Mutations in an antibody Fv directed at a restriction endonuclease

The target was a restriction endonuclease from Bacillota, possibly a single domain of it.

Target sequence: MGDGELTLHKGELAILTQNGGLDNVLKPLTREIKLFDSYVAGTSFIKDSTVFDELSEGDKLILRREENKFDDKAIVILTENEKKLGYVPEKDNVVFSRLMDAGKLLTARITKIKKLSESYTQIGIDIYLVDF

Starting Fv, numbered sequentially along each chain: VH: QVQLVQSGAEVKKPGASVKVSCKGSGYTFGLYSIHWVRQAPGQRLEWIGEIIRKKGETKYNQKFKGRVTLTVDISASTAYMELSSLRSEDTAVYYCARSEPDITLAIWGQGTLVTVSS VL: DVVMTQSPLSLPVTPGEPASISCRSSQSLVDSKGENKLNWYLQKPGQSPQLLIYGASDRFSGVPDRFSGSGSGTDFTLKISRVEAEDVGVYYCMQSVQTPYTFGQGTKVEIK

Computed backbone of the complex, before any changes:
């Protein structure tokens, strides 16, 4: 079902979109294609390190382009609640930044969490292309 | 653990130049800049400038205009500060320090004493 | 340039007592994102500065929780809840809201 008007009244479609319902309708029509195994860089210097205590393997992550004086290809990695975890590693971000700038939707999922100290957490991730 | 190791002490005559190195180790994260800060005997810390590692872009304290050049060798993980036309008032300990997106001047090198005397 | 003024410049303390250091800037240290660009450093005798507090109130990795920072805009305070012998040295505030980055005069903390 590509569009809610075939199965829903106009008011019902508006309610779905207001509550994220259109996004929920679209999810069965999309797939995630695994592109790459990577990790979260820069976790040691994140302002709120308590965010790492909330993480689980399999958690979905948001990738977002960031205006950043250090690297014009920077991609910040956020939890679904938009809390900052770190960055896609510089060595990995050239292709992914270009894909994102071309309009492709990328996501990530946590594959490994290893807390080595109070100030250092290693996070492995897989990067996916969302194919519509 | 991130660590910055600077080159050794230098003794120079007025009018000469000095080049201090700052080698980083323990890095897995590449979004950073290197700053240079000096401290003359009995004086407060004084910021000299910044170089962004990847872009090579620099900002300088106007006080040093035309006399300071900051460079970086990415493959060697080493930053350099060159100060020319040295004067006796340039006698100081010169520090390098690293900034990342959320934390400015977080990690400091051990310092390099530069003595300018005739 | 932003002028940074610390008080006191000398602070003798008894071990176990609290200590408080003030830093005042000649203009607001709030950046365009609403964050206070104020750091505190400790320079122990013969050592390079080490970061204690960034963003006015955030403790850097490995810094004991007896150190705390507060303040906003132009007026900032570093507190040590119970001074220990290893806390002696010169404390500096620094602003990074605009270049050149500037430091306070320093506050020398020493054991009585």
């Amino acid at each position: 079902m590509g569009d809610g008007e075939l199965t829903l009244h106009k008011g019902e479609l508006a309610i779905l979109t207001q509550n994220g319902g259109l996004d929920n309708v679209l999810k069965p029509l999309t797939r995630e294609i695994k592109l790459f195994d990577s990790y979260v860089a820069g976790t040691s210097f994140i302002k709120d390190s308590t965010v790492f205590d909330e993480l689980s393997e399999g958690d979905k992550l948001i990738l977002r382009r960031e205006e950043n004086k250090f690297d014009d290809k920077a991609i910040v990695i956020l939890t679904e609640n938009e809390k900052k975890l770190g960055y896609v590693p510089e060595k990995d971000n050239v292709v992914f930044s270009r894909l994102m700038d071309a309009g492709k939707l990328l996501t990530a999922r946590i594959t490994k969490i290893k807390k080595l100290s109070e100030s250092y957490t290693q996070i492995g991730i897989d990067i996916y292309l969302v194919d519509f | 653990q991130v660590q910055l190791v600077q080159s050794g002490a230098e003794v120079k005559k007025p009018g000469a130049s000095v080049k201090v190195s700052c080698k980083g180790s323990g890095y897995t994260f590449g979004l950073y800049s290197i700053h240079w800060v000096r401290q003359a005997p009995g004086q407060r810390l004084e910021w000299i400038g910044e170089i962004i590692r990847k872009k090579g872009e620099t900002k300088y304290n106007q006080k040093f205009k035309g006399r300071v050049t900051l460079t970086v060798d990415i493959s060697a993980s080493t930053a350099y500060m060159e100060l020319s036309s040295l004067r006796s008032e340039d006698t100081a300990v010169y520090y390098c320090a690293r900034s990342e997106p959320d934390i400015t001047l977080a990690i400091w090198g051990q310092g390099t004493l530069v003595t300018v005397s005739s | 340039d932003v002028v940074m003024t610390q008080s006191p410049l000398s602070l003798p303390v008894t071990p176990g007592e609290p200590a408080s250091i003030s830093c005042r800037s000649s203009q607001s240290l709030v950046d365009s994102k609403g964050e206070n660009k104020l750091n505190w450093y400790l320079q122990k005798p013969g050592q390079s500065p080490q970061l204690l507090i960034y963003g006015a109130s955030d403790r850097f990795s490995g810094v004991p929780d007896r150190f705390s920072g507060s303040g906003s805009g132009t007026d900032f305070t570093l507190k040590i809840s119970r001074v220990e012998a290893e806390d002696v040295g010169v404390y500096y505030c620094m602003q990074s809201v605009q270049t050149p980055y500037t430091f306070g005069q320093g506050t020398k903390v020493e054991i009585k």

All structures and changes in binding described here are a computational model's predictions, and none was observed experimentally.

1. Heavy-chain F29D/E100D, in CDR-H1 and CDR-H3, was predicted to bind more tightly than the starting Fv. F29 had rested against target A41, G42 and Y87, whereas D29 lay against target Y39 and hydrogen-bonded to it. The shorter acid at position 100 stayed on target F45. Heavy-chain Y27, L31 and R98 gained contacts, although heavy-chain K54 lost its salt bridge to target E90 and light-chain F60 left F45. The new hydrogen bond may have helped, but neither mutation was tested alone. This mutant became the parent.

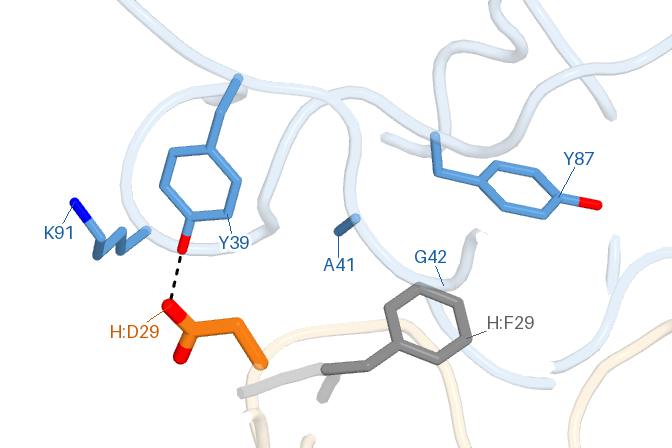
Heavy-chain F29D near target Y39, A41, G42 and Y87, with the old side chain in gray, the new one in orange and target residues in blue. Throughout, dashed lines are the polar contacts of just the one model drawn; a bond that most other predictions lack is treated as absent in the text.

2. Heavy-chain I103G, in CDR-H3, underperformed the parent in silico. The isoleucine had leaned on target F45, while glycine made no lasting contact and the binding pose shifted. Heavy-chain Y32 reached F45 as heavy-chain V2 left it, and heavy-chain D100 and D102 formed salt bridges with target K47. Those gains apparently could not make up for a missing hydrophobic side chain and a more flexible loop.

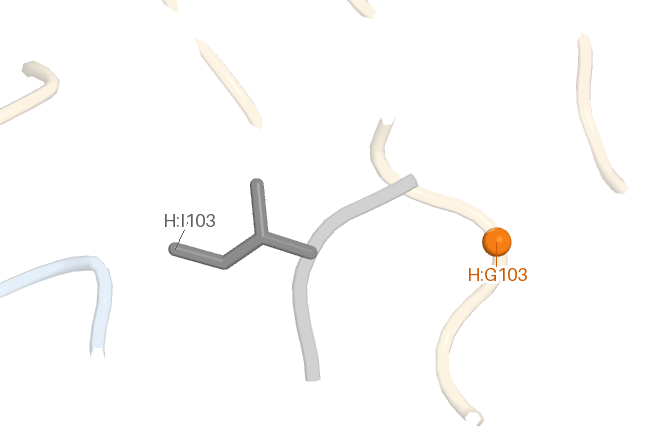
Heavy-chain I103G, with the parent laid onto the mutant's pose and no target residue near enough to be drawn.

3. With heavy-chain G30V, in CDR-H1, computed binding went down sharply. Glycine had only grazed target A41 and E90. Valine settled against target A41 and G42, and heavy-chain D29 gained a backbone hydrogen bond with E90, but heavy-chain L31, K54 and D102 lost their packing against target A74, E90 and K84, respectively. A branched side chain here probably altered the loop's shape at the expense of contacts elsewhere.

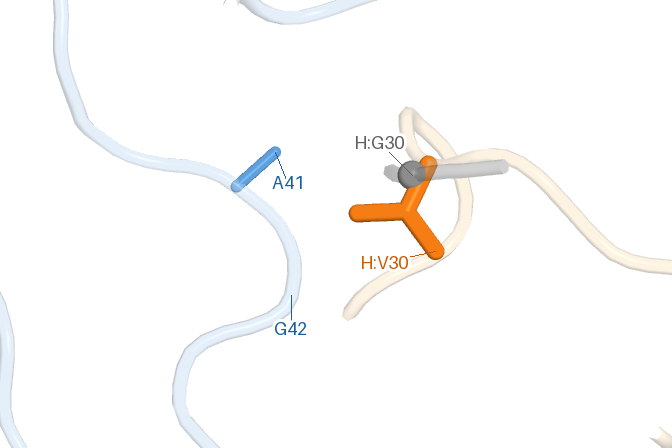
Heavy-chain G30V beside target A41 and G42.

4. Heavy-chain S33Y/R53L, in CDR-H1 and CDR-H2, was predicted to bind far more weakly. In the parent, S33 sat against target F70 and R53 formed a salt bridge with target E90. The mutant could not be placed reliably on the target, so its contacts were unknown. Tyrosine may have crowded F70, and leucine could not pair with an acid, but the two effects could not be separated.

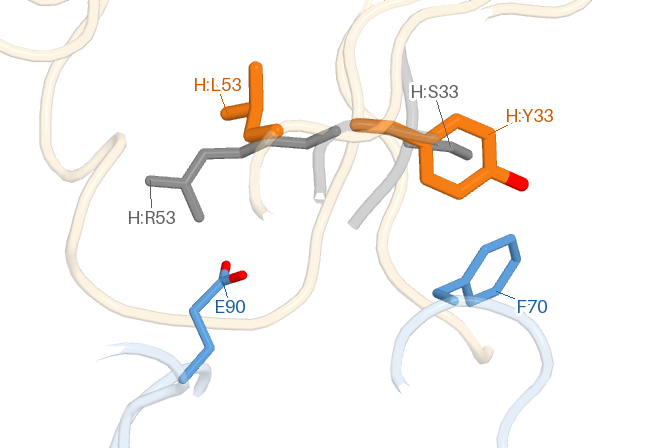
Heavy-chain S33Y/R53L with target F70 and E90.

5. Heavy-chain Y27L/S99P, in CDR-H1 and CDR-H3, underperformed by a wide margin in silico. Y27 had contacted target Y120, and S99 had just brushed target F70. No dependable binding geometry emerged for the mutant. Either removing the aromatic ring or constraining the base of CDR-H3 with proline could have been responsible.

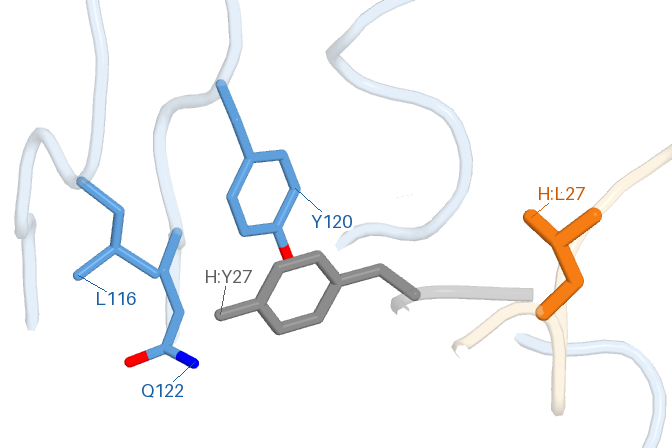
Heavy-chain Y27L, laid onto the parent's pose, near target L116, Y120 and Q122.

6. The modelled interface deteriorated markedly with heavy-chain P101S, in CDR-H3. Serine kept proline's contacts with target F70 and Y87 and added hydrogen bonds to target N68 and Y87. However, heavy-chain D29 no longer packed against target Y39, nor heavy-chain I52 against target K69. Proline's rigid, nonpolar ring probably suited these aromatic neighbours and held the loop in shape, which extra hydrogen bonds did not replace.

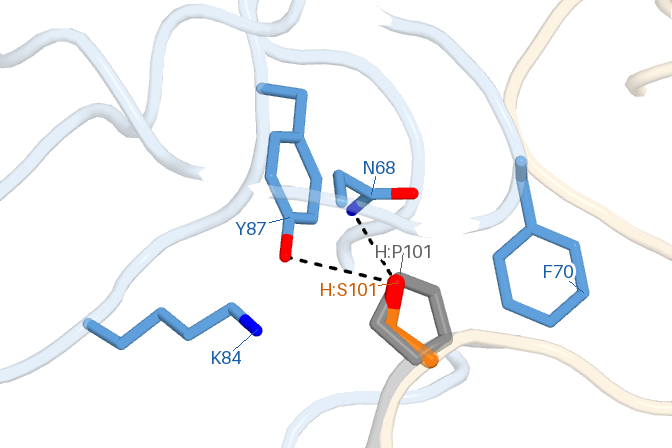
Heavy-chain P101S among target N68, F70, K84 and Y87.

7. Heavy-chain K54R, in CDR-H2, outperformed the parent in silico. Lysine had touched target D71 and E90 but formed a salt bridge only with D71. Arginine paired with both acids and hydrogen-bonded to the E90 backbone and to target N93. Since the charge was unchanged, the gain likely came from the broad guanidinium group, which can donate hydrogen bonds in several directions at once. The mutation was carried forward.

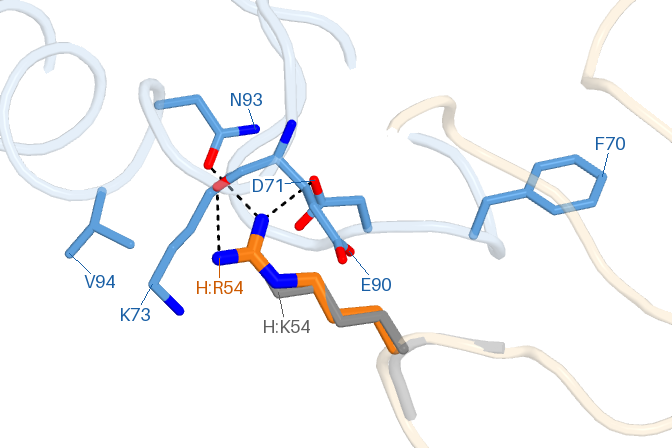
Heavy-chain K54R with target D71, K73, E90 and N93.

8. Computed binding fell steeply with heavy-chain S33R, in CDR-H1. Serine had fitted against target F70, and with arginine the model found no trustworthy placement for the Fv. Together with the earlier mutant containing S33Y, this suggested that there was room beside F70 for only a small side chain.

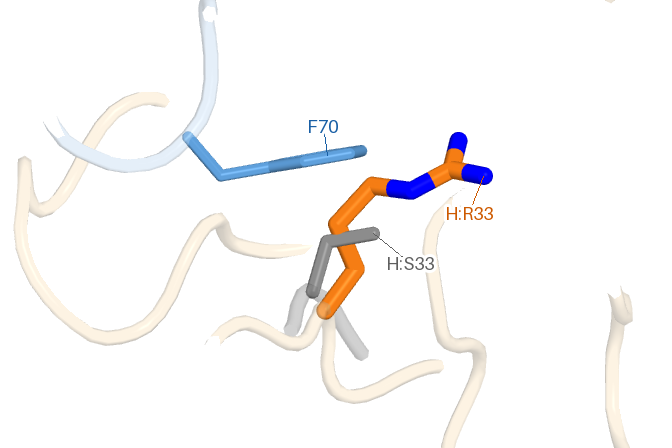
Heavy-chain S33R next to target F70.

9. Light-chain Y54E, in the framework, improved the modelled interface. Tyrosine had lain along target K47 and hydrogen-bonded to its backbone, while glutamate made only glancing contact with that lysine. The contacts therefore did not explain the gain, though longer-range attraction between the opposite charges was one possibility. This mutant became the parent.

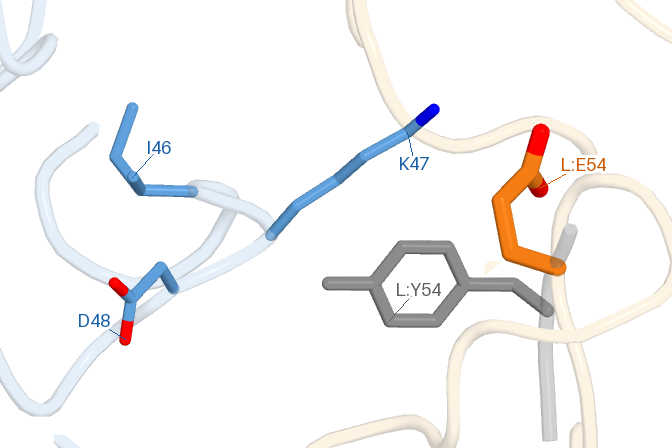
Light-chain Y54E near target I46, K47 and D48.

10. Heavy-chain L31F, in CDR-H1, was predicted to bind much more weakly. Phenylalanine retained leucine's contacts with target F70, D71, A74 and Y87 and also reached target E90. Heavy-chain Q1 and Y27 gained contacts, but heavy-chain R54 lost its hydrogen bond to target N93 and heavy-chain K55 its salt bridge to target D72. The larger ring may have overfilled the site and disturbed the adjoining polar contacts of CDR-H2.

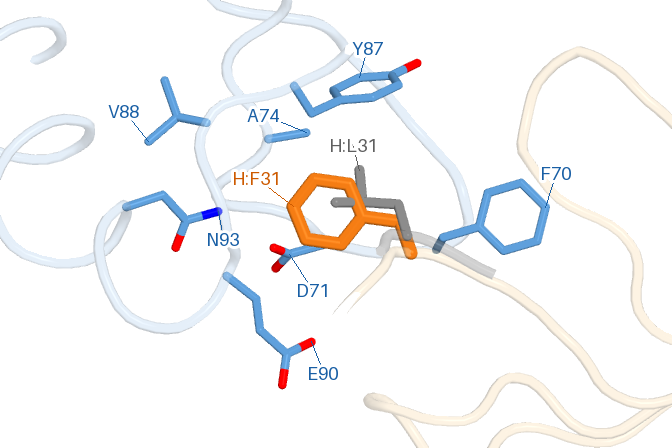
Heavy-chain L31F among target F70, D71, A74, Y87 and E90.

11. Heavy-chain R53Y/D102W, in CDR-H2 and CDR-H3, strongly underperformed in silico. R53 had formed a salt bridge with target E90, and D102 one with target K84. Y53 made no persistent contact, while W102 spread across target F45, K47, K84, G86 and Y87. Other contacts rearranged, with heavy-chain R54 no longer packing against target D71. The broader packing seemed a poor exchange for the charge pairs, although the loss could not be assigned to either mutation.

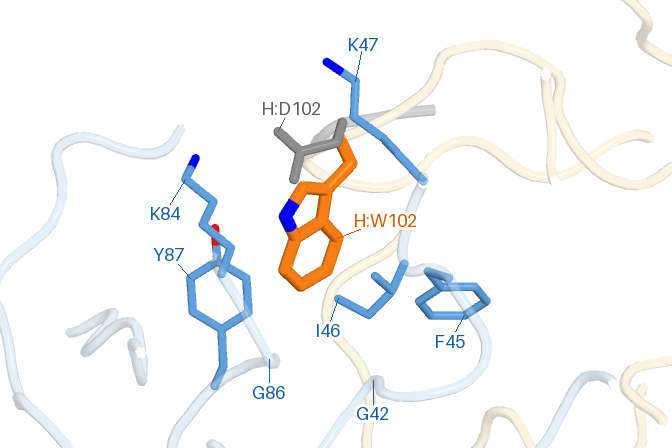
Heavy-chain D102W with target F45, K47, K84, G86 and Y87.

12. Heavy-chain I52L, in CDR-H2, left computed binding about the same. Leucine lay against target K69 and F70 just as isoleucine had, so this site appeared to accept either branching pattern in an aliphatic side chain of that size. The parent kept I52.

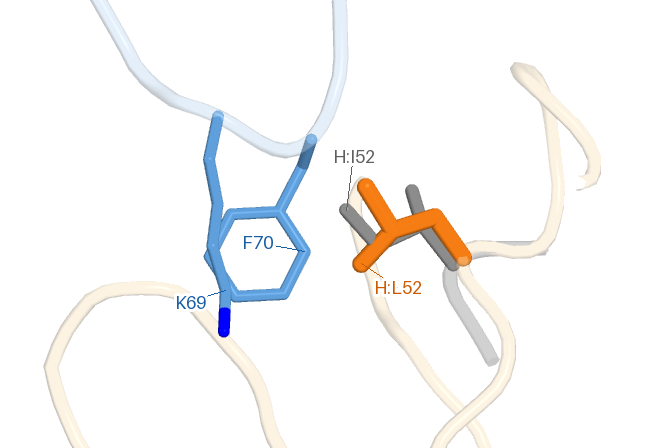
Heavy-chain I52L beside target K69 and F70.

13. With heavy-chain R98K, in CDR-H3, the modelled interface deteriorated greatly. Both side chains touched target F45, and the differences lay elsewhere. Heavy-chain V2 left F45, heavy-chain R54 lost its salt bridge to target E90, and heavy-chain K55 came away from target D71. Heavy-chain K59 also approached the like-charged target K69, while light-chain E54 gained a salt bridge with target K47. Arginine may have helped orient the Fv in a way that positive charge alone could not.

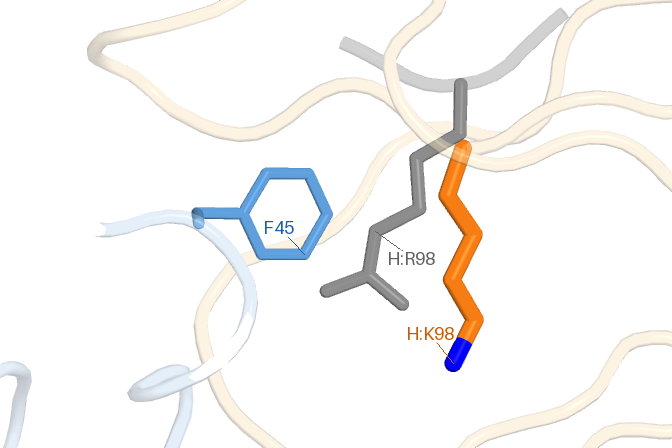
Heavy-chain R98K next to target F45.

14. Light-chain D58E, in CDR-L2, performed about as well as the parent in silico. Aspartate had formed a salt bridge with target K47, whereas the longer glutamate scarcely touched it. That salt bridge probably contributed little, as is common for charge pairs exposed to water. The parent kept D58.

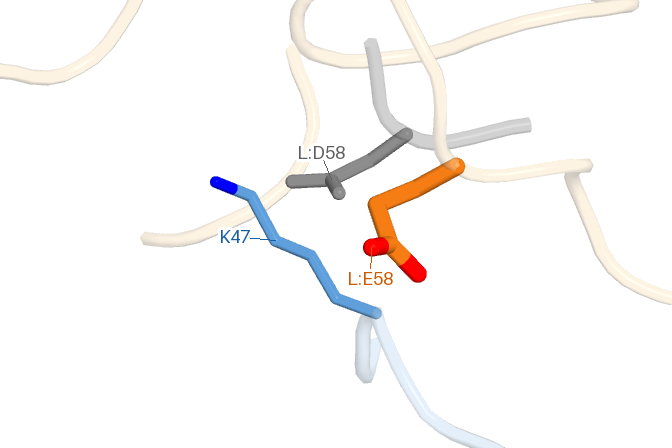
Light-chain D58E near target K47.

15. Heavy-chain R98F, in CDR-H3, was predicted to bind more weakly. Phenylalanine preserved the contact with target F45, and light-chain E54 paired with target K47, but heavy-chain R54 again lost its salt bridge to target E90 and heavy-chain D102 stopped packing against target K84. The penalty was smaller than with lysine, perhaps because a flat ring better mimicked arginine's planar end. For both replacements, simply touching F45 was not enough.

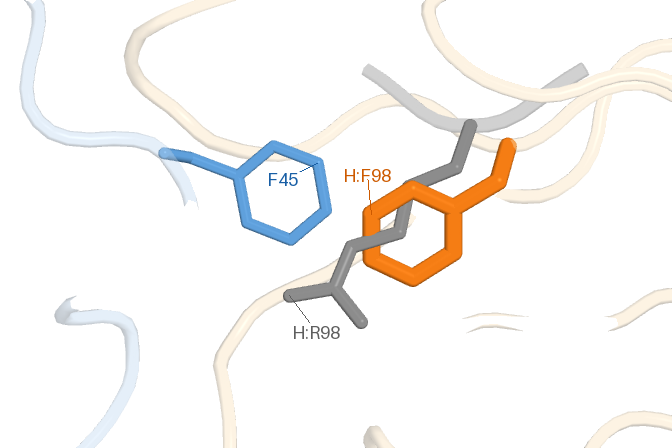
Heavy-chain R98F beside target F45.

16. Heavy-chain D29W/I52D, in CDR-H1 and CDR-H2, sent computed binding far down. D29 had contacted target Y39 and A41, and I52 target K69 and F70, but the mutant's position was too uncertain to assign contacts. Tryptophan may have been too bulky, or aspartate a poor partner for F70 and the nonpolar stem of K69, where isoleucine and leucine had both fitted.

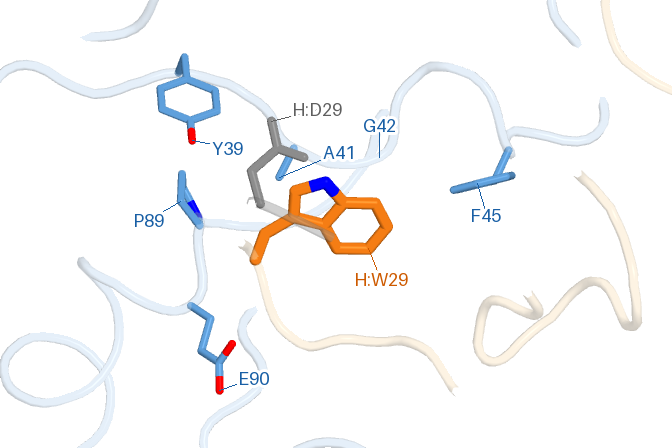
Heavy-chain D29W with target Y39, A41, G42, F45, P89 and E90.

17. Heavy-chain D29I, in CDR-H1, underperformed heavily in silico. Isoleucine gave up aspartate's contact with target Y39 and rested on target A41, G42 and Y87, as the original phenylalanine had. Light-chain E54 gained a salt bridge with target K47, but heavy-chain L31 left target A74, heavy-chain R54 lost its hydrogen bond to the target E90 backbone, and heavy-chain K55 its salt bridge to target D72. This single mutation showed that D29 mattered in the parent, perhaps by seating CDR-H1 so that the neighbouring contacts could form.

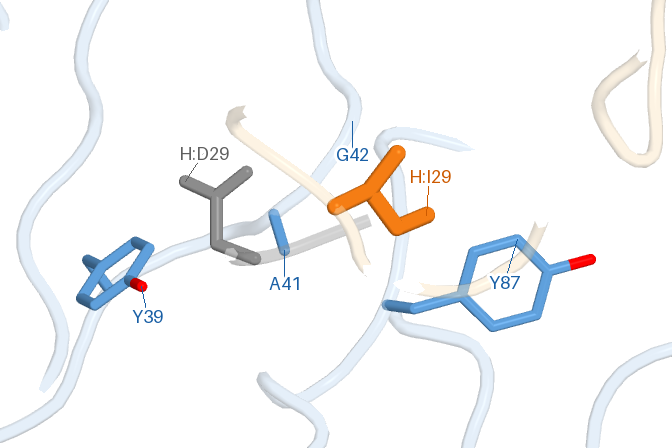
Heavy-chain D29I near target Y39, A41, G42 and Y87.

The best design was mutant 9, which combined heavy-chain F29D/K54R/E100D with light-chain Y54E. It was predicted to bind far more tightly than the starting Fv, and its interface was modelled with confidence.

Final sequence: VH: QVQLVQSGAEVKKPGASVKVSCKGSGYTDGLYSIHWVRQAPGQRLEWIGEIIRRKGETKYNQKFKGRVTLTVDISASTAYMELSSLRSEDTAVYYCARSDPDITLAIWGQGTLVTVSS VL: DVVMTQSPLSLPVTPGEPASISCRSSQSLVDSKGENKLNWYLQKPGQSPQLLIEGASDRFSGVPDRFSGSGSGTDFTLKISRVEAEDVGVYYCMQSVQTPYTFGQGTKVEIK

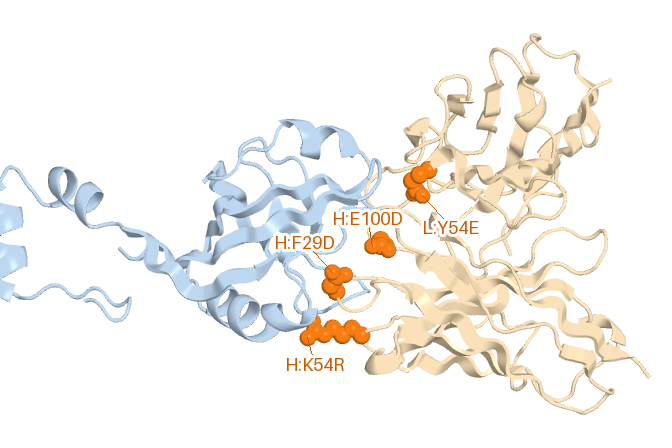
The whole final complex, with the target in pale blue, the Fv in pale orange and the side chains that differ from the start as orange spheres.

The predictions favored an interface carried mainly by the heavy chain, with closely fitted side chains around the target's aromatic residues. At target F70 and Y87, this meant leucine at heavy-chain 31 and proline at 101, with a small serine at 33 and isoleucine or leucine at 52 also against F70. Target F45 was surrounded by heavy-chain V2, R98, D100, I103, A106 and I107. There, arginine at 98 was preferred to lysine or phenylalanine, and isoleucine at 103 to glycine. Beside target Y39, the model favored aspartate at heavy-chain 29, followed by glycine at 30.

The target's charged patches were met by opposite charges. Heavy-chain R53, R54 and K55 faced the acidic group of target D71, D72 and E90, with arginine preferred to lysine at 54. Heavy-chain E50 and D102 paired with target K69 and K84, respectively, though neither was mutated alone. Near target K47, glutamate was favored over tyrosine at light-chain 54 and either acid served at light-chain 58, but a direct salt bridge there seemed to matter little.

The predictions argued against adding bulk at heavy-chain 30, 31 or 33, returning a hydrophobic residue to 29, loosening CDR-H3 at 101 or 103, or trading the charges at 53 and 102 together for aromatic rings. Several mutants gained contacts at the mutated residue and still lost computed binding, so a substitution is best judged by whether the rest of the modelled interface stays in place.